An aspartate on a loop of tRNA 2-thiouridine synthesizing protein A, from Actinomycetes, sat at the centre of the site studied here. The heavy-chain loops of an antibody Fv gathered around it, and two nearby target arginines extended the interface toward the light chain. Every structure and outcome below was computed rather than measured, with each effect judged by comparing predicted interfaces.

Target sequence: MSSDPVVIDGGDRSCVRLLLELRGRIADLAPGTVVHLVAADPAAPIDLPAWCHLTGHDYLGPVDGAAAPTYALRVAADARPTSAESPWRPR

Starting antibody: VH: QITLKESGPTLVKPTQTLTLTCTVSGFSLTSYSVNWIRQPPGKALEWLGVIYINDIKEYNAAFMSRLTITKDNSKNQVVLTMNNMDPVDTATYYCARGRGPGSSYTFAYWGQGTLVTVSS VL: DIQMTQSPSSLSASVGDRVTITCKASQDIIIFLAWYQQKPGKAPKLLIYDATNRETGVPDRFSGSGYGTDFTFTISSLQPEDIATYFCQQDLSFPVTFGQGTKLEIK

Here is the predicted structure of the unmutated complex.
């Protein structure tokens, strides 16, 4: 249960839109869950660490050997939620 | 060379279903999303929707009850289906591609467009 | 929906003139604004993205500026081939929306 990452295939959607989906999906995930975000947007390696810093989730970095650009994070127990309309605004 | 070309009927009767095909070349539908945009004569452009590389779709809420976008990656085709056409739907229909991943709605590449007339 | 309102709706200018078109968004769109040129019977052509960045192959006389809700598009020295309709577009929020356009003519 704790070993398999949850994969979110973001395709080529913008990182802003992907972070809004991630916020919603993480709300249903247990703390300690590893999430792999597939994201073609070149902003993802900049925006995802910043979002993890804002929210308190643990950014784990790029996933080596993935077929498409993929980035990992770990769900934190005490993370700060963000707005439903903007991933950059705390609640 | 990146190209997009719209094809399909140019005249549709009210209540009928419009089907347009966008054929793309010079890029893969597994790497770039494609948008549909229309322009009524003399009016502003209206974004209809997008199909992403992973088959997720987003539609303009104003049209989503009668709009379907599908694609076939191997045929390089994106298909727009719009039900229950009305004379107000008379417009030039474009397919368009963004600048790249994360810039899917900054439309750098456009088809030539096809005028669809809806006439009672 | 975010409304995009352009000013003016049309204008006439002489070759060599500086031309300025404005675009106002009904909500804060930060920098997520593009400018397009459209000639009669043709598809739009992207000129400026992210408020200030020229697309590849776009001449230096075209520029954009602005932040938030108020954006400006400038042609520094109007050329005869610049006769067209120009319009802005926001891409922050769905549905992506376009301005109604500014028709530019040569006197």
């Amino acid at each position: 249960m704790s070993s398999d990452p949850v994969v979110i295939d973001g395709g080529d959607r913008s990182c802003v839109r992907l972070l809004l989906e991630l916020r919603g999906r993480i709300a249903d995930l247990a703390p300690g869950t590893v999430v792999h975000l597939v994201a073609a947007d070149p902003a993802a390696p900049i925006d995802l660490p910043a979002w993890c810093h804002l929210t308190g989730h643990d950014y784990l970095g790029p996933v080596d050997g993935a077929a498409a650009p993929t980035y990992a994070l770990r769900v934190a127990a005490d993370a700060r939620p963000t707005s439903a309309e903007s991933p950059w605004r705390p609640r | 060379q990146i190209t997009l070309k719209e094809s399909g009927p140019t005249l549709v009767k009210p209540t009928q279903t419009l089907t347009l095909t966008c054929t793309v070349s010079g890029f893969s539908l597994t790497s770039y999303s494609v948008n549909w945009i229309r322009q009524p004569p003399g009016k502003a452009l209206e974004w209809l929707g997008v199909i992403y590389i992973n088959d997720i779709k987003e539609y303009n809420a104003a049209f989503m009850s009668r709009l379907t976008i599908t694609k076939d990656n191997s045929k390089n085709q994106v298909v727009l289906t719009m039900n229950n056409m009305d004379p107000v739907d008379t417009a030039t229909y474009y397919c368009a591609r963004g600048r790249g991943p994360g810039s899917s709605y900054t439309f750098a590449y456009w088809g030539q467009g096809t005028l669809v007339t809806v006439s009672s | 929906d975010i409304q995009m309102t352009q000013s003016p709706s049309s204008l006439s200018a002489s070759v060599g003139d500086r031309v300025t078109i404005t675009c106002k968004a009904s909500q804060d769109i930060i920098i997520f604004l593009a400018w397009y040129q459209q000639k009669p019977g043709k598809a739009p052509k992207l000129l400026i993205y992210d408020a200030t960045n020229r697309e590849t192959g776009v001449p230096d006389r075209f520029s954009g500026s602005g932040y938030g809700t108020d954006f400006t598009f400038t042609i520094s020295s109007l050329q005869p081939e610049d006769i067209a309709t120009y319009f802005c577009q926001q891409d922050l929020s769905f549905p992506v929306t376009f301005g109604q356009g500014t028709k530019l003519e040569i006197k």

Antibody residues carry the prefix H: or L: for the heavy or light chain, and target residues have none. Numbering runs sequentially along each chain.

In the starting design, that aspartate, D12, formed hydrogen bonds with H:S33 in CDR-H1, the backbone of H:I53 in CDR-H2, and H:G102 and H:S104 in CDR-H3. H:N54 reached D9, and H:Y52 lay against R13. The other arginine, R17, projected from a helix to meet H:Y105, L:F94 and the backbone of L:L92. Each mutant was built on the running best, initially this design, and compared with it.

The first mutant, H:I56W, reduced predicted binding. The CDR-H2 isoleucine had only grazed D9 and R13, and with tryptophan the antibody could not be placed reliably on the target. So light a contact explains little, though the large indole may have lacked room.

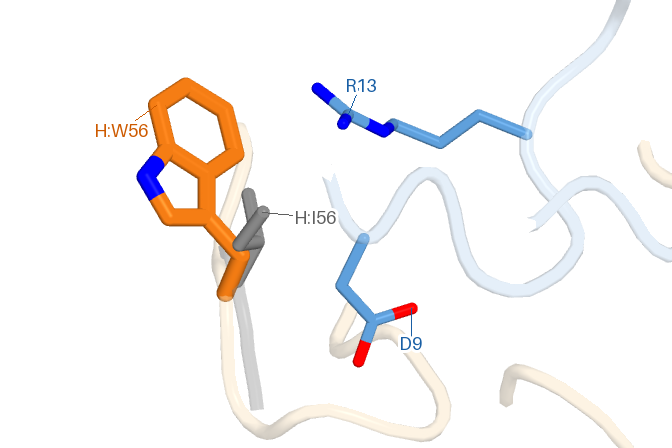
H:I56W overlaid on the earlier pose, with the old side chain gray, the new one orange, and target residues D9 and R13 blue. Throughout, dashed lines are the polar contacts of just the one model drawn; the text goes by what most predictions agree on, which may be fewer bonds.

In CDR-H3, H:P101I also reduced predicted binding. The proline had rested against D12 and A40, while the mutant gave no trustworthy complex. Isoleucine is nonpolar too, so the loss may reflect its greater bulk or the removal of the ring that restrained the backbone.

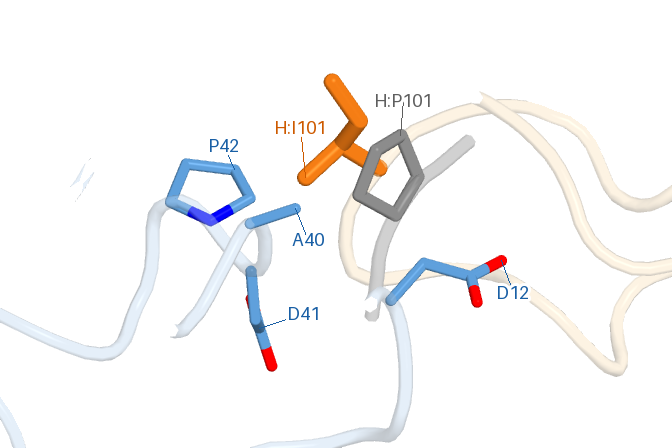
H:P101I on the earlier pose, beside D12, A40, D41 and P42.

With a smaller residue at the same position, H:P101V, predicted binding was again reduced. The model left it unclear whether valine could take over the contacts with D12 and A40. Valine is close to proline in size, which suggests that bulk alone was not the problem.

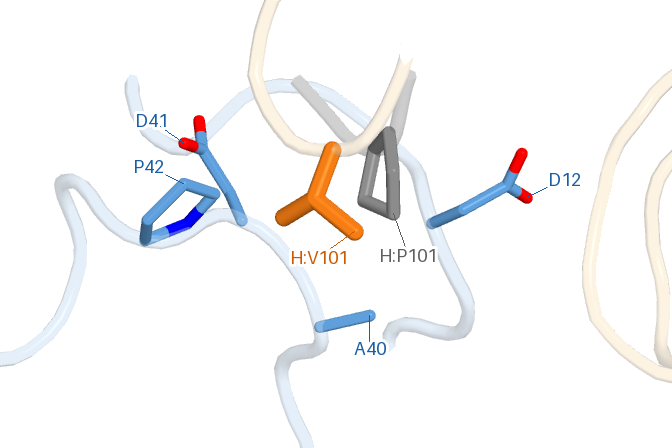
H:P101V superimposed on the earlier pose near D12, A40, D41 and P42.

One residue along, H:G102T reduced predicted binding. The glycine had made a backbone-to-backbone hydrogen bond with D12, and no dependable arrangement emerged with threonine. Such a bond draws the main chains close together, probably leaving little space for a branched side chain.

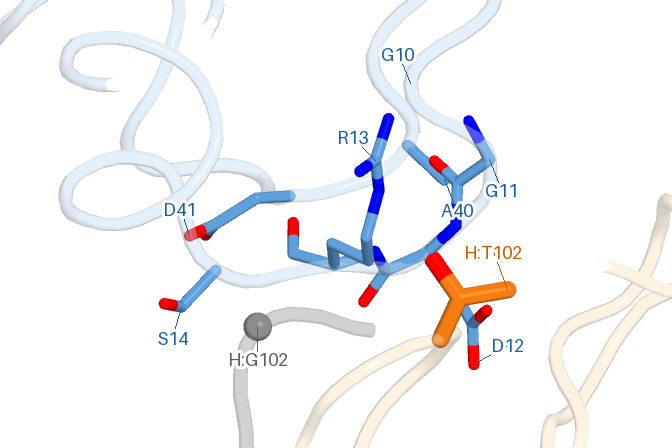
H:G102T on the earlier pose, with target residues G10 to S14, A40 and D41.

Predicted binding was likewise reduced by H:G102L. The position of this mutant was uncertain, and with it the fate of the bond to D12. Since both a polar and a nonpolar replacement did worse, glycine's small size or backbone freedom was the likely asset.

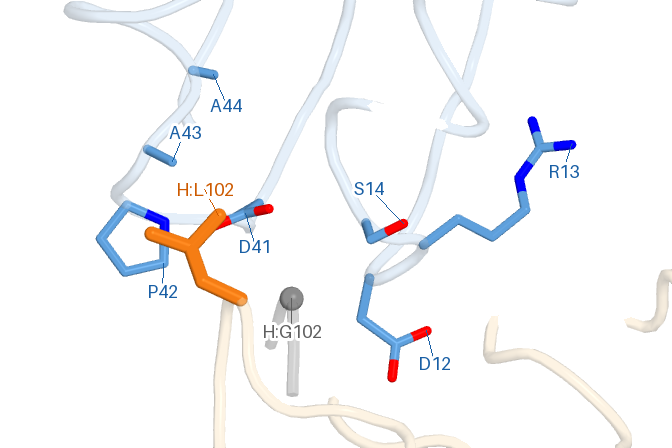
H:G102L overlaid on the earlier pose, with D12 to S14 and D41 to A44.

The mutation H:S104P improved predicted binding and was carried forward in the running best. Serine had hydrogen-bonded to D12, including its backbone, whereas proline only brushed D12, R13 and S14. H:P101 also lost its packing against D12. The contacts therefore do not explain the gain. One possibility is that proline stiffened CDR-H3 in a shape that suited the target's loop.

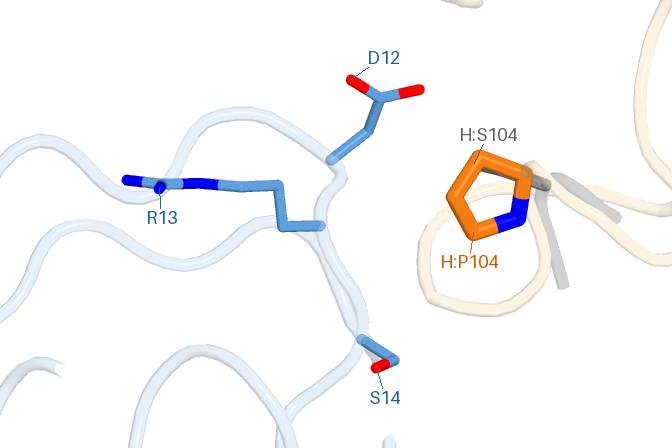
H:S104P beside target residues D12, R13 and S14.

Back in CDR-H2, H:E58Q sharply reduced predicted binding. The glutamate had made only marginal contact with R13, yet the mutant yielded no reliable complex. Glutamine has nearly the same shape but no charge, so attraction to the target's arginines may have mattered more than the direct contact suggested.

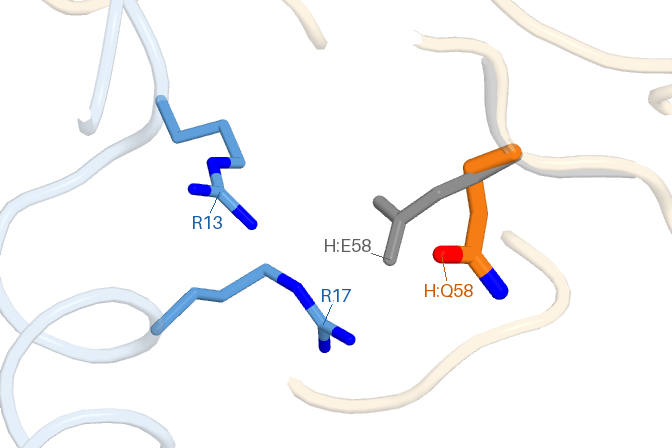
H:E58Q on the earlier pose, with R13 and R17.

H:Y105R greatly reduced predicted binding. The CDR-H3 tyrosine had lain against R17, and the model could not settle on a placement once it became arginine. A positive charge facing another positive charge is the plausible cause.

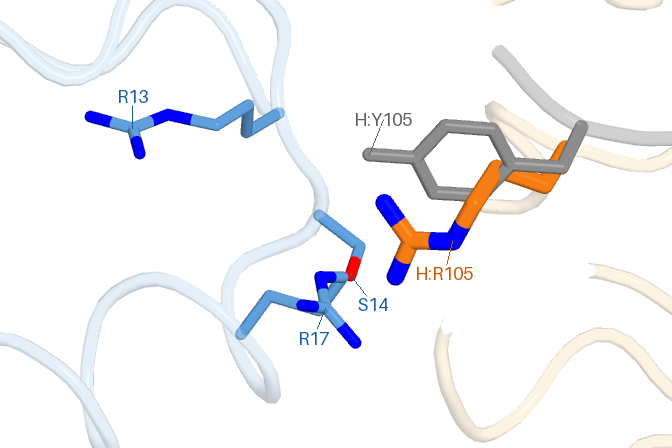
H:Y105R superimposed on the earlier pose near R13, S14 and R17.

With H:Y52H, predicted binding was also much reduced. The tyrosine in CDR-H2 had packed against R13, while histidine's contacts could not be established. A tyrosine ring offers a broad, electron-rich face to an arginine, and the smaller, more polar imidazole was probably a poor substitute.

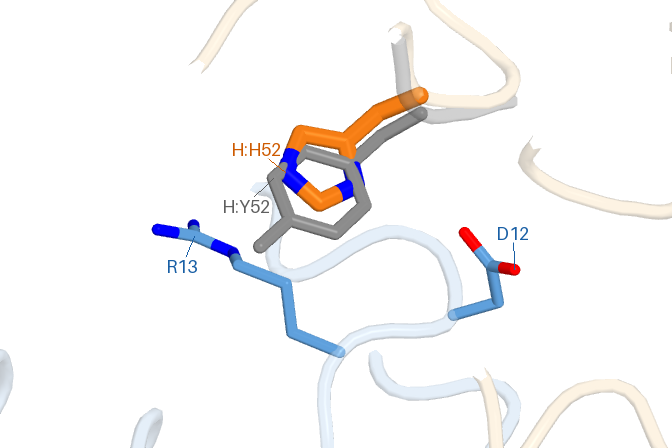
H:Y52H on the earlier pose, next to D12 and R13.

The mutant H:P101T showed reduced predicted binding. In the running best this proline still leaned on A40, and threonine left the binding geometry in doubt. Like isoleucine and valine, threonine branches close to the backbone and lacks a ring, and either feature could have disturbed the loop.

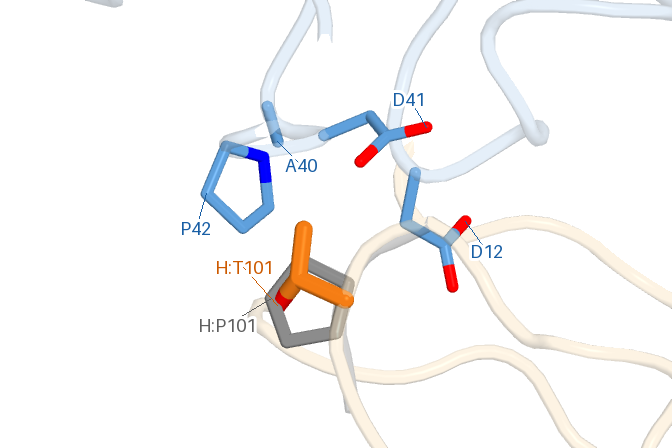
H:P101T with target residues D12, A40, D41 and P42.

On the light chain, L:L92F left predicted binding essentially unchanged, and the running best kept its leucine. That CDR-L3 residue had hydrogen-bonded to R17 through its backbone, whereas phenylalanine made only glancing contact with R17 and E85. The position seemed to tolerate a larger hydrophobic residue without profiting from it.

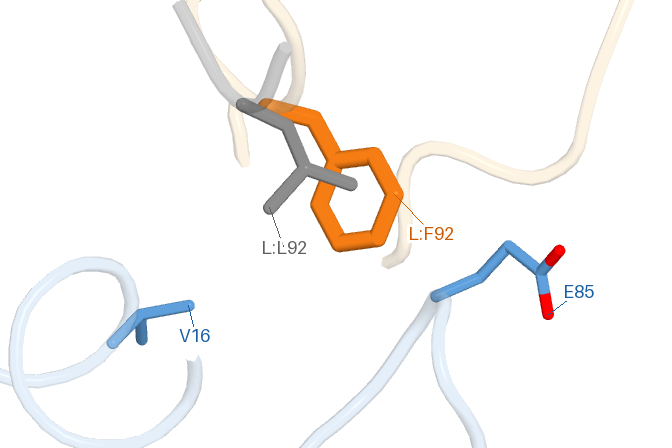
L:L92F near target residues V16 and E85.

H:P101E reduced predicted binding by a wide margin. Proline's contact with A40 gave way to a complex too uncertain to interpret. Besides removing the ring, glutamate would bring a negative charge close to D12 and D41, which may be why the penalty was so large.

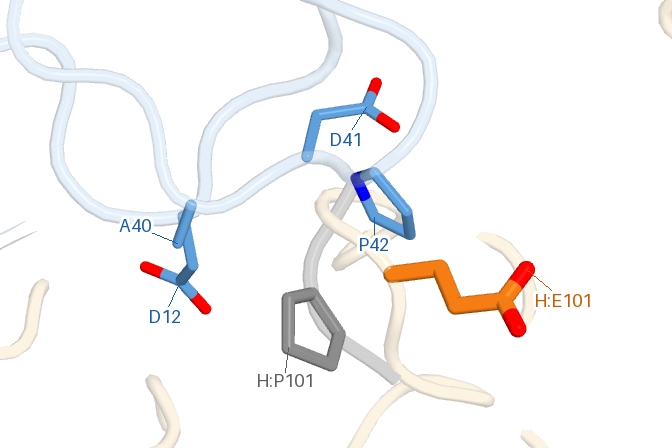
H:P101E overlaid on the earlier pose, with D12, A40, D41 and P42.

In CDR-L3, L:F94D improved predicted binding and joined H:S104P in the running best. Where phenylalanine had simply rested on R17, aspartate formed a salt bridge with it. R17 also gained hydrogen bonds to H:Y105 and the backbone of L:D91, and H:E58 formed a salt bridge with R13. A complementary charge appears to have held R17 in a better position and helped the surrounding residues engage.

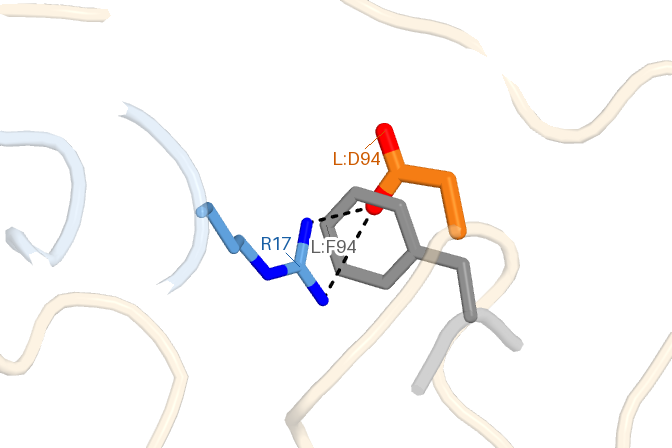
L:F94D beside target residue R17.

Two positions away, L:L92D strongly reduced predicted binding. By then the leucine packed against V16 as well as bonding to R17 through its backbone, and the aspartate mutant could not be positioned with any certainty. Given that phenylalanine had been tolerated, this side chain probably needed to be hydrophobic to suit V16, however close the arginine was.

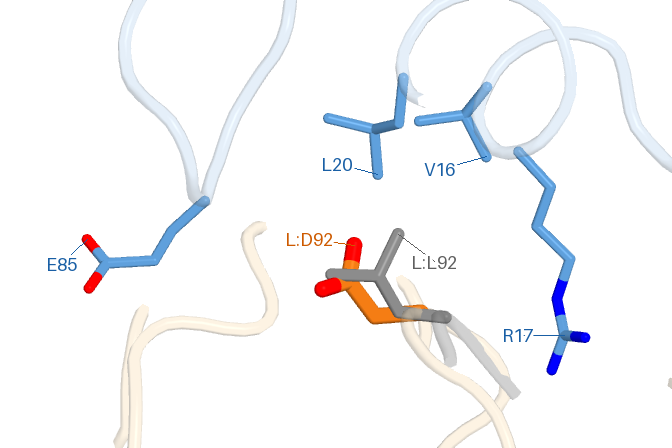
L:L92D on the earlier pose, with V16, R17, L20 and E85.

Predicted binding was about the same with L:S93T, which was not kept. Serine and threonine each just skimmed R17, so the added methyl group apparently found nothing useful to do.

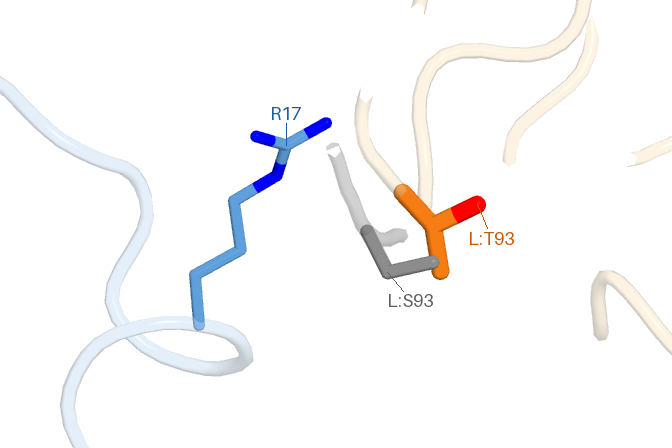
L:S93T near target residue R17.

H:Y105L greatly improved predicted binding and entered the running best. Tyrosine had both packed against R17 and hydrogen-bonded to it, while leucine scarcely reached it. The new contacts appeared elsewhere: H:E58 made a salt bridge with R17, and H:P104 settled against D12. Removing the bulky ring may have let R17 reach the glutamate, and leucine did so without the positive charge that arginine had brought to this position.

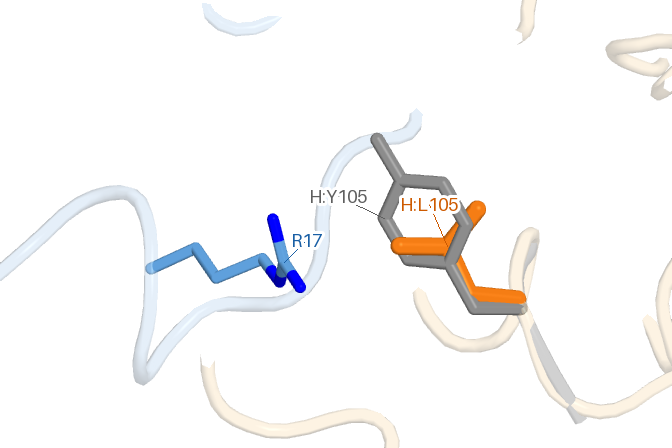
H:Y105L next to target residue R17.

L:D91E left predicted binding effectively unchanged, so the aspartate stayed. Both residues hydrogen-bonded to R17 through the backbone, a contact that need not depend on the length of the side chain.

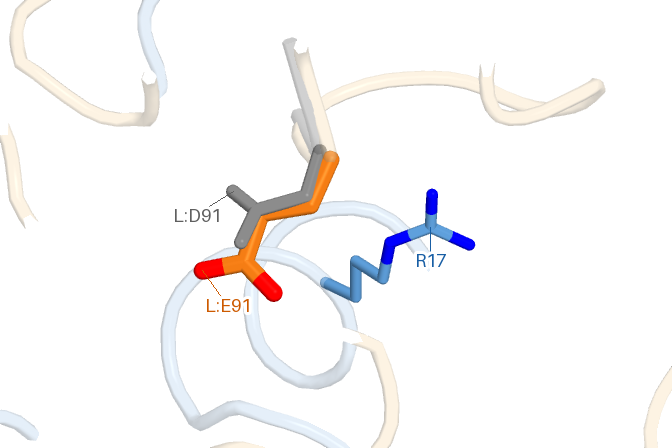
L:D91E with target residue R17.

The best design in the series combined H:S104P/H:Y105L/L:F94D. Its predicted binding was greatly improved over the start, and its interface was modelled with moderate confidence.

Final antibody: VH: QITLKESGPTLVKPTQTLTLTCTVSGFSLTSYSVNWIRQPPGKALEWLGVIYINDIKEYNAAFMSRLTITKDNSKNQVVLTMNNMDPVDTATYYCARGRGPGSPLTFAYWGQGTLVTVSS VL: DIQMTQSPSSLSASVGDRVTITCKASQDIIIFLAWYQQKPGKAPKLLIYDATNRETGVPDRFSGSGYGTDFTFTISSLQPEDIATYFCQQDLSDPVTFGQGTKLEIK

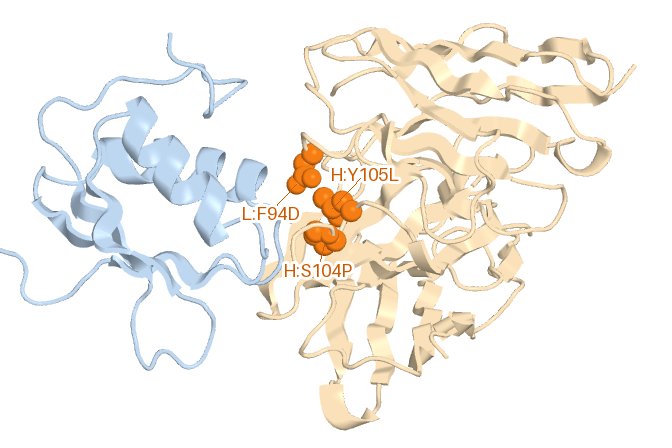
The whole final complex, with the target pale blue, the antibody pale orange, and the side chains of H:S104P/H:Y105L/L:F94D as orange spheres.

Overall, the predictions favored a close fit around D12 and negative charge around R13 and R17. In the final model, H:S33, H:I53 and H:G102 hydrogen-bonded to D12, with H:N54 holding nearby D9. CDR-H3 did best with proline at H:101 and H:104 and glycine at H:102. H:Y52 supplied an aromatic face for R13, H:E58 bridged both arginines, and L:D94 paired with R17, which also bonded to the backbones of L:D91 and L:L92. Beside that arginine, H:105 was best served by a medium-sized, uncharged leucine. Hydrophobic L:L92 and L:F32 covered V16, and L:D28 formed a salt bridge with R89, although those last two antibody positions were never varied.

The predictions disfavored bulk at H:56, replacing H:P101 or H:G102, exchanging H:Y52 for histidine, and neutralizing H:E58. They also penalized misplaced charge: a positive one beside R17, or a negative one near D12 and D41 or against V16. An added acid helped predicted binding only where its side chain met an arginine directly.